# Questions at the interface: a minibinder against an HTH cro/C1-type protein

The target is an HTH cro/C1-type domain-containing protein from Cyanobacteriota.

Target sequence: MGKAGQALKQVLEEYGISQYSLSVAMDVERNNVHRWVNEKRDPTAETVVEIVRALKKLNPEASKAFVQIYLGDEQ

Starting minibinder, the first running best: MSEEDLKGMSPLEKKKLRRFEAALKRKLGMSEEEAREIMRGFAELMRRIIAERARRTGLSVEEARERIVRDPKGFARAFQKFVGEALAQ

Here is the predicted structure of the unmutated complex.
Amino acid sequence: MGKAGQALKQVLEEYGISQYSLSVAMDVERNNVHRWVNEKRDPTAETVVEIVRALKKLNPEASKAFVQIYLGDEQ
Amino acid sequence: MSEEDLKGMSPLEKKKLRRFEAALKRKLGMSEEEAREIMRGFAELMRRIIAERARRTGLSVEEARERIVRDPKGFARAFQKFVGEALAQ
Repeated sequence: MGKAGQALKQVLEEYGISQYSLSVAMDVERNNVHRWVNEKRDPTAETVVEIVRALKKLNPEASKAFVQIYLGDEQ
Repeated sequence: MSEEDLKGMSPLEKKKLRRFEAALKRKLGMSEEEAREIMRGFAELMRRIIAERARRTGLSVEEARERIVRDPKGFARAFQKFVGEALAQ
């Protein structure tokens, strides 16, 4: 599972956001969200930005949490 | 970040801020200008936190800075929180 996928999985669970609702907010098929959560490769930085924007629309606290977790290994 | 942005910082603090700035560009696709603005804001926040710590504890500004910067997990978490808040605005 990639770092963005790990962060996304954790945030969706913590904030009760379904993969379906995220896919609707991003205007993508649900399979894309499933893939990001489960694949070992991270999506592109451009896709990460779209995830952040979609999370912000759904729940700004979830968006903040995602960014914090995703940047969490920068020291 | 400009030299003025980094004024008064220790070598360790400058090194960490440069690494953070690079991460914004690499992981979040920020332009040079976007990353610089985020880092300037974080540096300003850290200056205020350091000054408050010095006032509350009676330490010099330099001693307060040292204690904050040498806490690597705490310093990194402050950065992560700042970026998350800035992007969620």

Every structure below, and every rise, fall or tie in binding, is a computer's estimate and not a laboratory measurement.

## The last helix and Lys27

**Step 1**

Q: Consider p.Val83Arg/p.Leu87Asp, both in helix 4 of the binder. Val83 lies against the target's Val67 and Leu71, while Leu87 only grazes Lys56 and Val67. Does the pair raise, lower, or preserve binding to the target?

A: It is predicted to lower it, and by a lot, so the running best stays. The model gives no trustworthy placement for the variant, so there are no new contacts to read. A likely reason is that charged side chains sit poorly against nonpolar Val67 and Leu71, though the two mutations can't be separated.

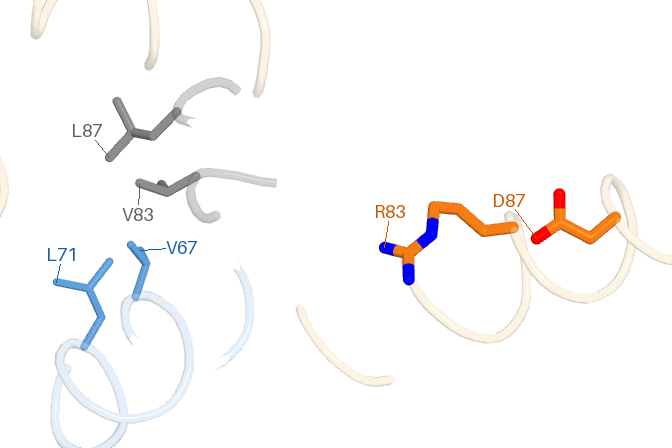
p.Val83Arg/p.Leu87Asp laid onto the earlier design's pose, near the target's Val67 and Leu71, with the old side chains gray, the new ones orange and the target's residues blue. Here and below, any dashes link polar atoms that lie close in one sampled model; the text counts only contacts that most of the models share.

**Step 2**

Q: Lys27, in helix 1 of the binder, forms salt bridges with the target's Asp73 and Glu74, hydrogen-bonds to the backbone of Tyr70 and lies against its ring, despite having the target's Lys3 nearby. Gly84, in helix 4, lightly touches Lys64 and Val67. Would you expect p.Lys27Leu/p.Gly84Ile to loosen this binder's hold on the target?

A: Yes, it loosens greatly in the prediction, and the running best is kept. The variant's pose is too uncertain to show what replaces the old contacts. Leucine has no charge to offer Asp73 and Glu74, which probably hurts; the added bulk at position 84 may matter too.

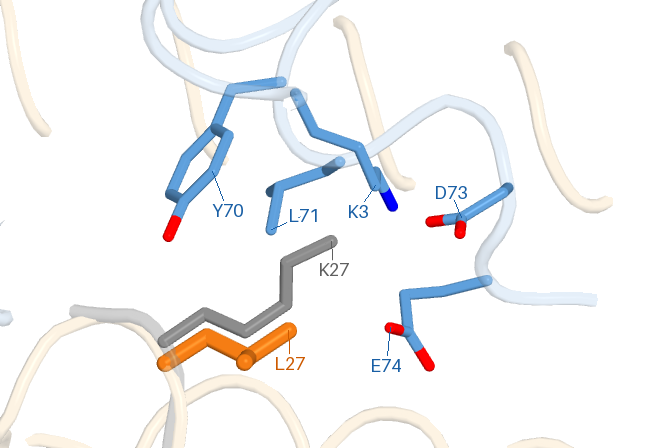
p.Lys27Leu laid onto the earlier design's pose, with the target's Lys3, Tyr70, Leu71, Asp73 and Glu74.

**Step 3**

Q: In helix 4, the binder's Lys81 just brushes the target's Gln68, and Glu85 rests against Lys64. Could you give a verdict on p.Lys81Arg/p.Glu85Tyr: a help, a hindrance, or neither?

A: A hindrance, by the computed ranking, though not among the largest, and the running best stands. No dependable pose comes with it. Position 81 keeps its positive charge, while tyrosine removes the negative charge facing Lys64, so the second change is the easier one to suspect. The step doesn't prove it.

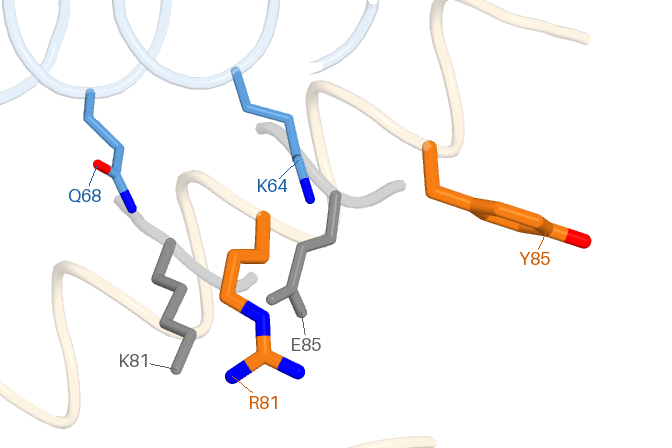
p.Lys81Arg/p.Glu85Tyr, with the target's Lys64 and Gln68.

**Step 4**

Q: Consider p.Lys27Gln/p.Gln80Met. Lys27 has the salt bridges and the Tyr70 contacts described in step 2; Gln80, in helix 4, lies against the target's Gln68, Leu71 and Gly72. Does binding rise, fall, or hold?

A: It falls sharply, according to the model, and the running best is unchanged. The new contacts can't be read with confidence. Glutamine is polar but uncharged, so it can't replace a salt bridge with Asp73 or Glu74. Methionine's part in the loss remains open.

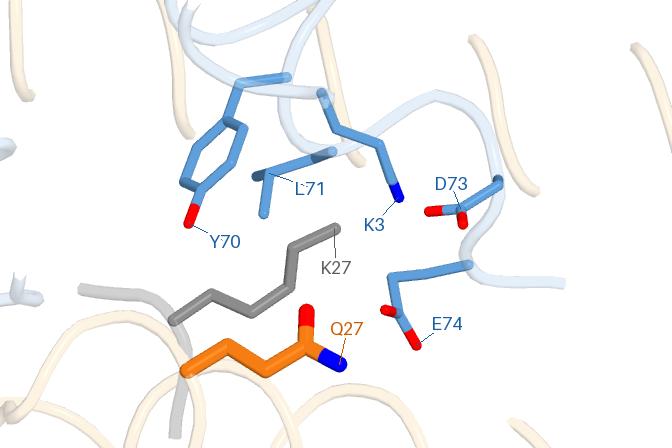
p.Lys27Gln laid onto the earlier design's pose, with the target's Lys3, Tyr70, Leu71, Asp73 and Glu74.

**Step 5**

Q: Ala23, one helical turn before Lys27, sits against the target's Glu74. Would p.Ala23Ser/p.Lys27Ile loosen the hold, with Lys27 again giving up its charged contacts?

A: Yes, the predicted hold is far looser, and the running best carries on. Here too the model can't settle on a pose. Isoleucine, like leucine, is nonpolar and leaves the two acidic residues without a partner. Serine is a small change from alanine, but its effect isn't isolated.

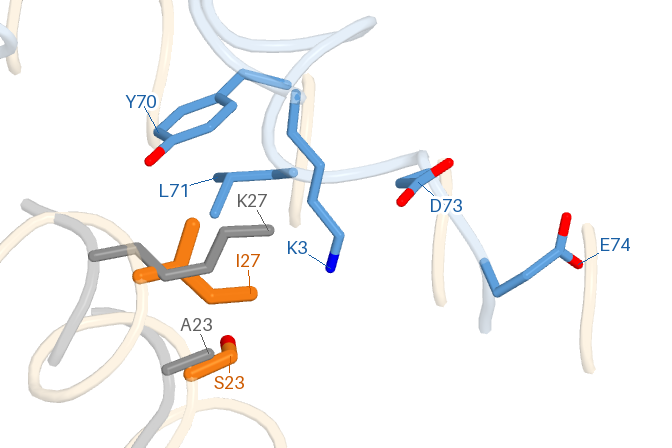
p.Ala23Ser/p.Lys27Ile, with the target's Lys3, Tyr70, Leu71, Asp73 and Glu74.

## Around Leu71, and out to Lys64

**Step 6**

Q: The binder's Arg26, in helix 1, forms a salt bridge with the target's Glu74. Phe79, in helix 4, makes slight contact with Leu71. What is your verdict on p.Arg26Asn/p.Phe79Trp: help, hindrance, or neither?

A: A hindrance, and a large one by prediction; the running best remains. The interface isn't resolved well enough to list new contacts. Asparagine is neutral, so the charge pairing with Glu74 is presumably lost. Whether the larger tryptophan also does harm can't be told from this pair.

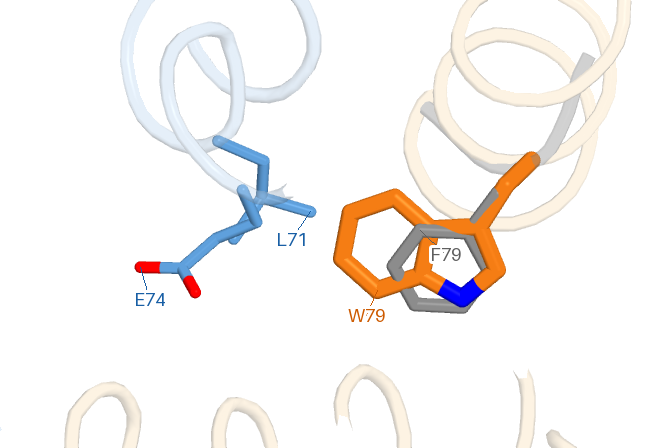
p.Phe79Trp laid onto the earlier design's pose, with the target's Leu71 and Glu74.

**Step 7**

Q: Consider p.Leu28Met/p.Gln80Ile. Leu28, in helix 1 of the binder, lies against the target's Tyr70 and Leu71; Gln80 lies against Gln68, Leu71 and Gly72. Is binding raised, lowered, or preserved?

A: Lowered, with a large predicted drop, and the running best holds its place. The model offers no firm pose. Isoleucine gives up glutamine's polar group beside the target's Gln68, a possible cause. Methionine is still nonpolar, so its share is harder to guess.

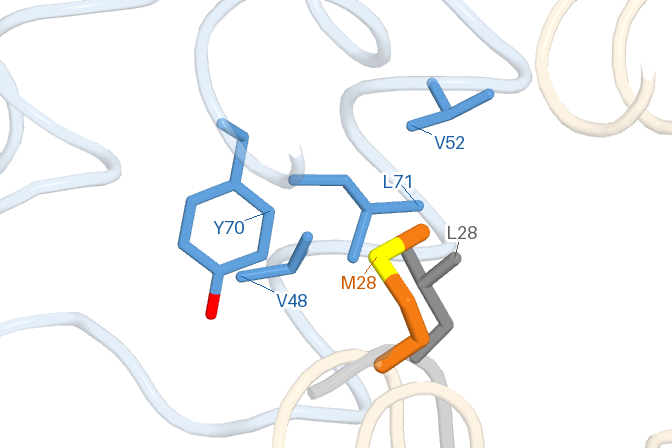
p.Leu28Met, with the target's Val48, Val52, Tyr70 and Leu71.

**Step 8**

Q: The same p.Leu28Met returns, now joined by a mutation at Ala88, near the binder's C-terminal end, which rests against the target's Lys64. Would p.Leu28Met/p.Ala88Trp loosen the grip?

A: Yes, much looser in the computed ranking, and the running best is retained. Once more there is no reliable view of the new side chains. Tryptophan is far larger than alanine, and it may not fit in the space beside Lys64. Methionine at 28 has now been in two losing pairs, but never alone.

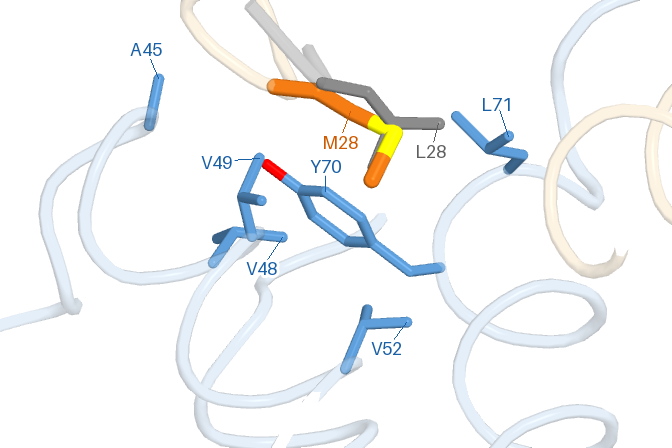
p.Leu28Met, with the target's Ala45, Val48, Val49, Val52, Tyr70 and Leu71.

**Step 9**

Q: What of p.Phe79Gly/p.Ala88Leu? Phe79 has its slight contact with the target's Leu71, and Ala88 its place against Lys64. A help, a hindrance, or neither?

A: A hindrance, again a large one as modelled, so the running best goes forward as it was. The contacts are left undefined. Glycine takes away the whole aromatic side chain, while leucine adds bulk at 88; either could be responsible.

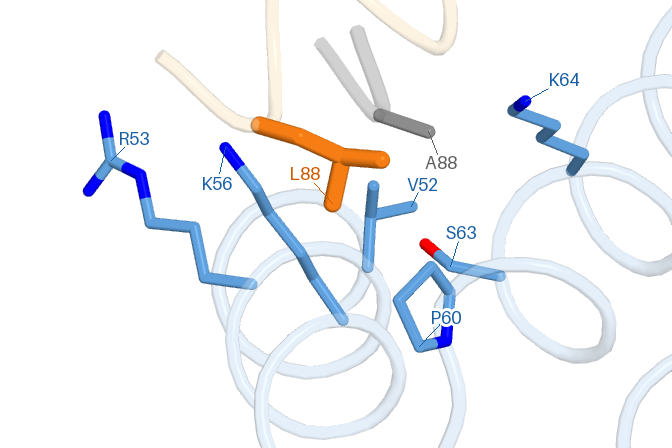
p.Ala88Leu, with the target's Val52, Arg53, Lys56, Pro60, Ser63 and Lys64.

## The charged rim: Asp73, Glu74 and Lys64

**Step 10**

Q: Consider p.Ala23Glu/p.Lys27Glu. Ala23 touches the target's Glu74, and Lys27 holds Asp73, Glu74 and Tyr70 while standing near the like-charged Lys3. Does reversing the charge raise, lower, or preserve binding?

A: It is expected to lower it severely, and the running best is untouched. No confident arrangement emerges. Glutamate would ease the crowding with Lys3, but it sets negative charge near Asp73 and Glu74, where repulsion is the likely cost.

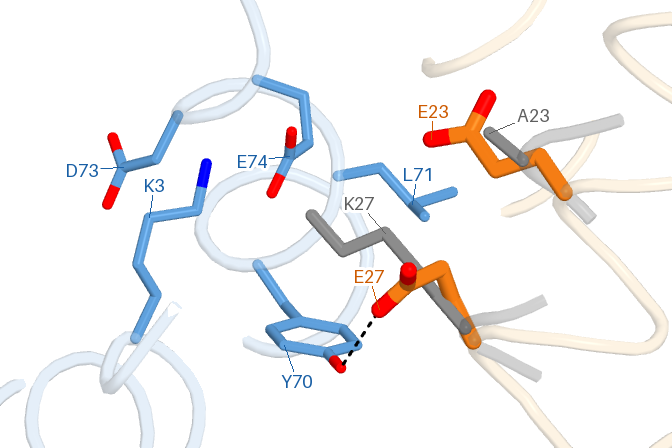
p.Ala23Glu/p.Lys27Glu, with the target's Lys3, Tyr70, Leu71, Asp73 and Glu74.

**Step 11**

Q: Gln80 lies against the target's Gln68, Leu71 and Gly72, and Glu85 rests against Lys64 without a salt bridge. Would you expect p.Gln80Arg/p.Glu85Asp to loosen the hold?

A: No, it tightens it, with a large predicted gain, and this design becomes the running best. Arg80 keeps all three of the old contacts. Asp85 now forms a salt bridge with Lys64, which is a plausible source of the gain, although the pair was tested only together.

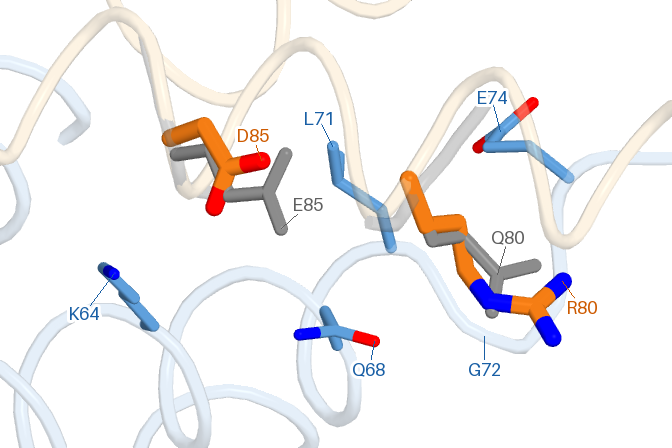
p.Gln80Arg/p.Glu85Asp, with the target's Lys64, Gln68, Leu71, Gly72 and Glu74.

**Step 12**

Q: The running best now has Arg80, against the target's Gln68, Leu71 and Gly72, and Leu28, against Tyr70 and Leu71. Your verdict on p.Leu28Ala/p.Arg80Gln, which restores the starting residue at 80?

A: A hindrance, with a steep predicted loss, and the running best keeps Leu28 and Arg80. The pose is again unclear. Alanine offers much less nonpolar surface to Tyr70 and Leu71, a reasonable suspect, but the return to glutamine came with it.

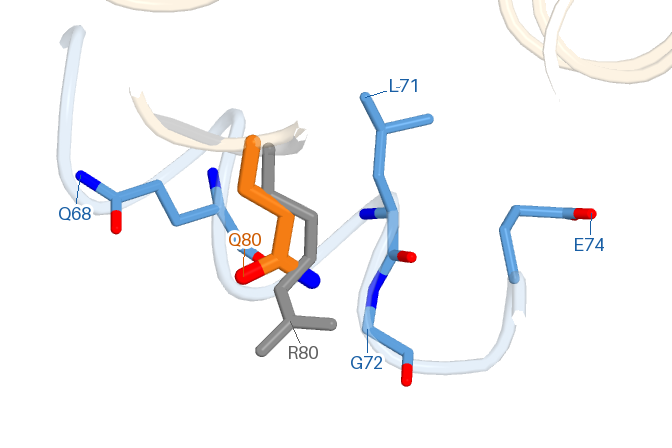
p.Arg80Gln laid onto the earlier design's pose, with the target's Gln68, Leu71, Gly72 and Glu74.

**Step 13**

Q: Consider p.Phe79Leu/p.Asp85Glu. Phe79 only skims the target's Leu71; Asp85 has its salt bridge with Lys64, and the mutation restores the original glutamate. Is binding raised, lowered, or preserved?

A: Lowered, and heavily, in the prediction; the running best stays. This time the contacts are readable. Leu79 has no steady contact with the target, and Glu85 merely grazes Lys64. Elsewhere, Val83 loses Val67 and Leu71, and Phe20 shifts from Gln75 to Leu71. Lys27 gains contact with Glu74, and Ala88's backbone gains a hydrogen bond to Lys56. The weakened charge pairing and lost nonpolar contacts probably outweigh those gains.

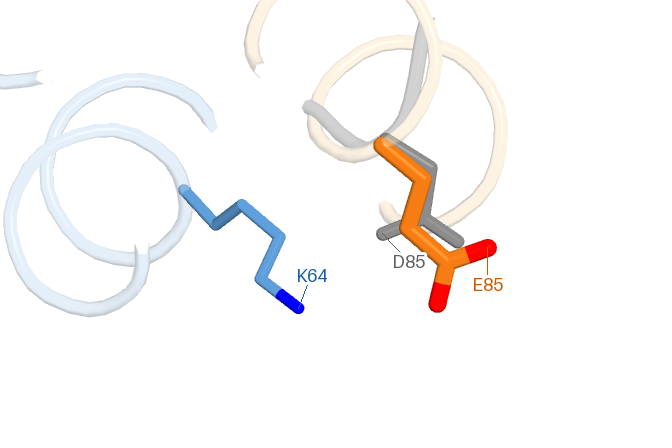
p.Asp85Glu, with the target's Lys64.

## The end of helix 1 and the edges of helix 4

**Step 14**

Q: Gly29, in the loop just after helix 1, barely reaches the target's Ala45. Arg80 still lies against Gln68, Leu71 and Gly72. Would p.Gly29Ala/p.Arg80Gln loosen the hold?

A: No, the predicted hold is tighter, a plain gain, and the running best now carries Ala29 and Gln80 alongside Asp85. Ala29 rests against Ala45 and Glu46. Gln80 keeps Gln68 and Leu71 but drops Gly72, while Lys27 adds contact with Glu74 and Ala76 with Gln75. Alanine's extra methyl group may account for the new contact at 29; the gain itself belongs to the pair.

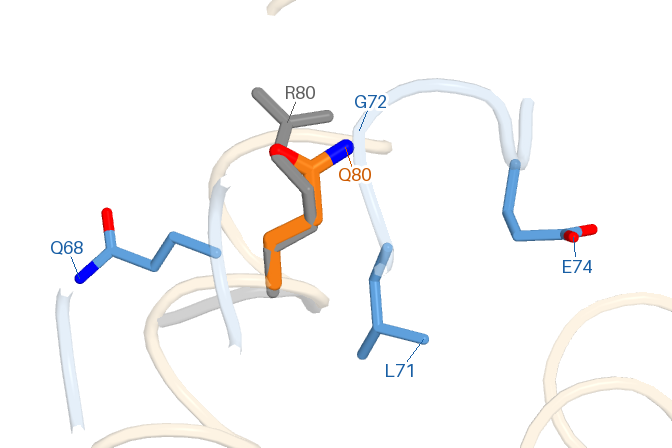
p.Arg80Gln, with the target's Gln68, Leu71, Gly72 and Glu74.

**Step 15**

Q: Arg26 has its salt bridge with the target's Glu74, and Ala88 rests against Lys64. Is p.Arg26Asn/p.Ala88Gln a help, a hindrance, or neither?

A: A hindrance, and a large one by the model's estimate, so the running best is kept. Gln88 actually gains: it touches Pro60 and Lys64 and hydrogen-bonds to Ser63. Arg19 also hydrogen-bonds to the backbone of Gln75, and Leu87 meets Val67. But Asn26 only skims Ala45, and Lys27 loses its salt bridge with Asp73 and its packing against Leu71 and Glu74. The likely cost is lost charge pairing on helix 1.

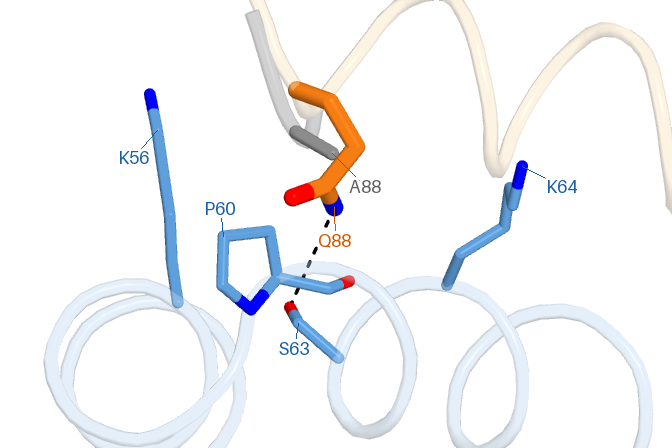
p.Ala88Gln, with the target's Lys56, Pro60, Ser63 and Lys64.

**Step 16**

Q: Consider p.Pro72Arg/p.Gly84Tyr, both in helix 4. Pro72 slightly touches the target's Gln75, and Gly84 does the same with Lys64 and Val67. Does the pair raise, lower, or preserve binding?

A: It lowers it in the prediction, plainly though not drastically, and the running best stands. Arg72 packs against Gln75 and hydrogen-bonds to it; Tyr84 covers Val52, Ser63, Lys64 and Val67; Ala88 picks up Lys56. Yet Leu28 and Gln80 lose Leu71, and Val83 loses Val67. Tyrosine's bulk may disturb those nonpolar contacts, though the arginine can't be ruled out.

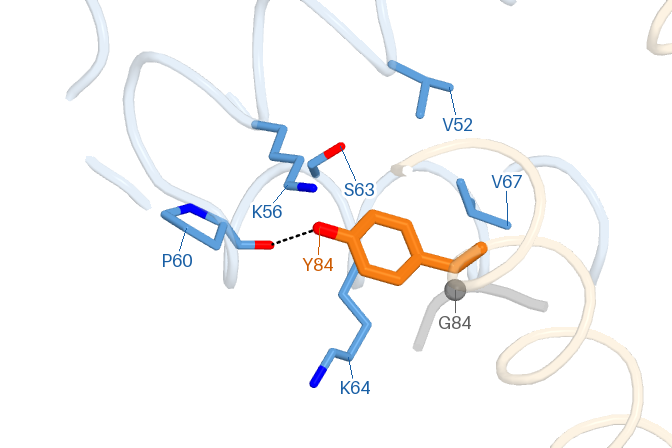
p.Gly84Tyr, with the target's Val52, Lys56, Pro60, Ser63, Lys64 and Val67.

## What this target wants from a binder

The best design overall is the one from step 14. It differs from the start only by p.Gly29Ala/p.Glu85Asp, and its predicted binding is far better.

Final design: MSEEDLKGMSPLEKKKLRRFEAALKRKLAMSEEEAREIMRGFAELMRRIIAERARRTGLSVEEARERIVRDPKGFARAFQKFVGDALAQ

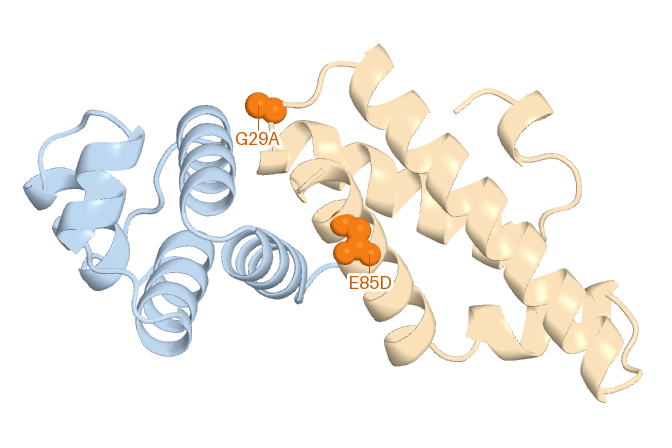
The whole final complex, target pale blue and binder pale orange, with the side chains that differ from the start as orange spheres.

The predictions favor positive charge on helix 1 facing the target's Asp73 and Glu74. Lys27 is the clearest case: leucine, glutamine, isoleucine and glutamate all rank far worse there, each with a partner mutation. Arg26 looks similar, since asparagine appears in two large losses.

Between the helices, the target's Tyr70, Leu71 and Val67 favor nonpolar neighbors. Leu28 and Val83 fill that role, and the trials give no reason to replace them. Phe79 is best left alone as well, though its light contact doesn't explain why. At position 80, glutamine and arginine both occur in favored designs, while methionine and isoleucine appear only in losing pairs.

Near the target's Lys64, a short acidic side chain is favored: Asp85 forms a salt bridge that Glu85 doesn't show in the models. Small residues suit the neighboring positions. Ala88 outranks the pairs carrying tryptophan, leucine or glutamine, and Gly84 those carrying isoleucine or tyrosine. At 29, alanine adds contact with Ala45 and Glu46.

What to avoid, then, is neutral or negative side chains at 27, loss of charge at 26, and bulk at 84 or 88, even when it brings new contacts. Because every step changed two residues, these remain leanings of the predictions, not proof for any single mutation.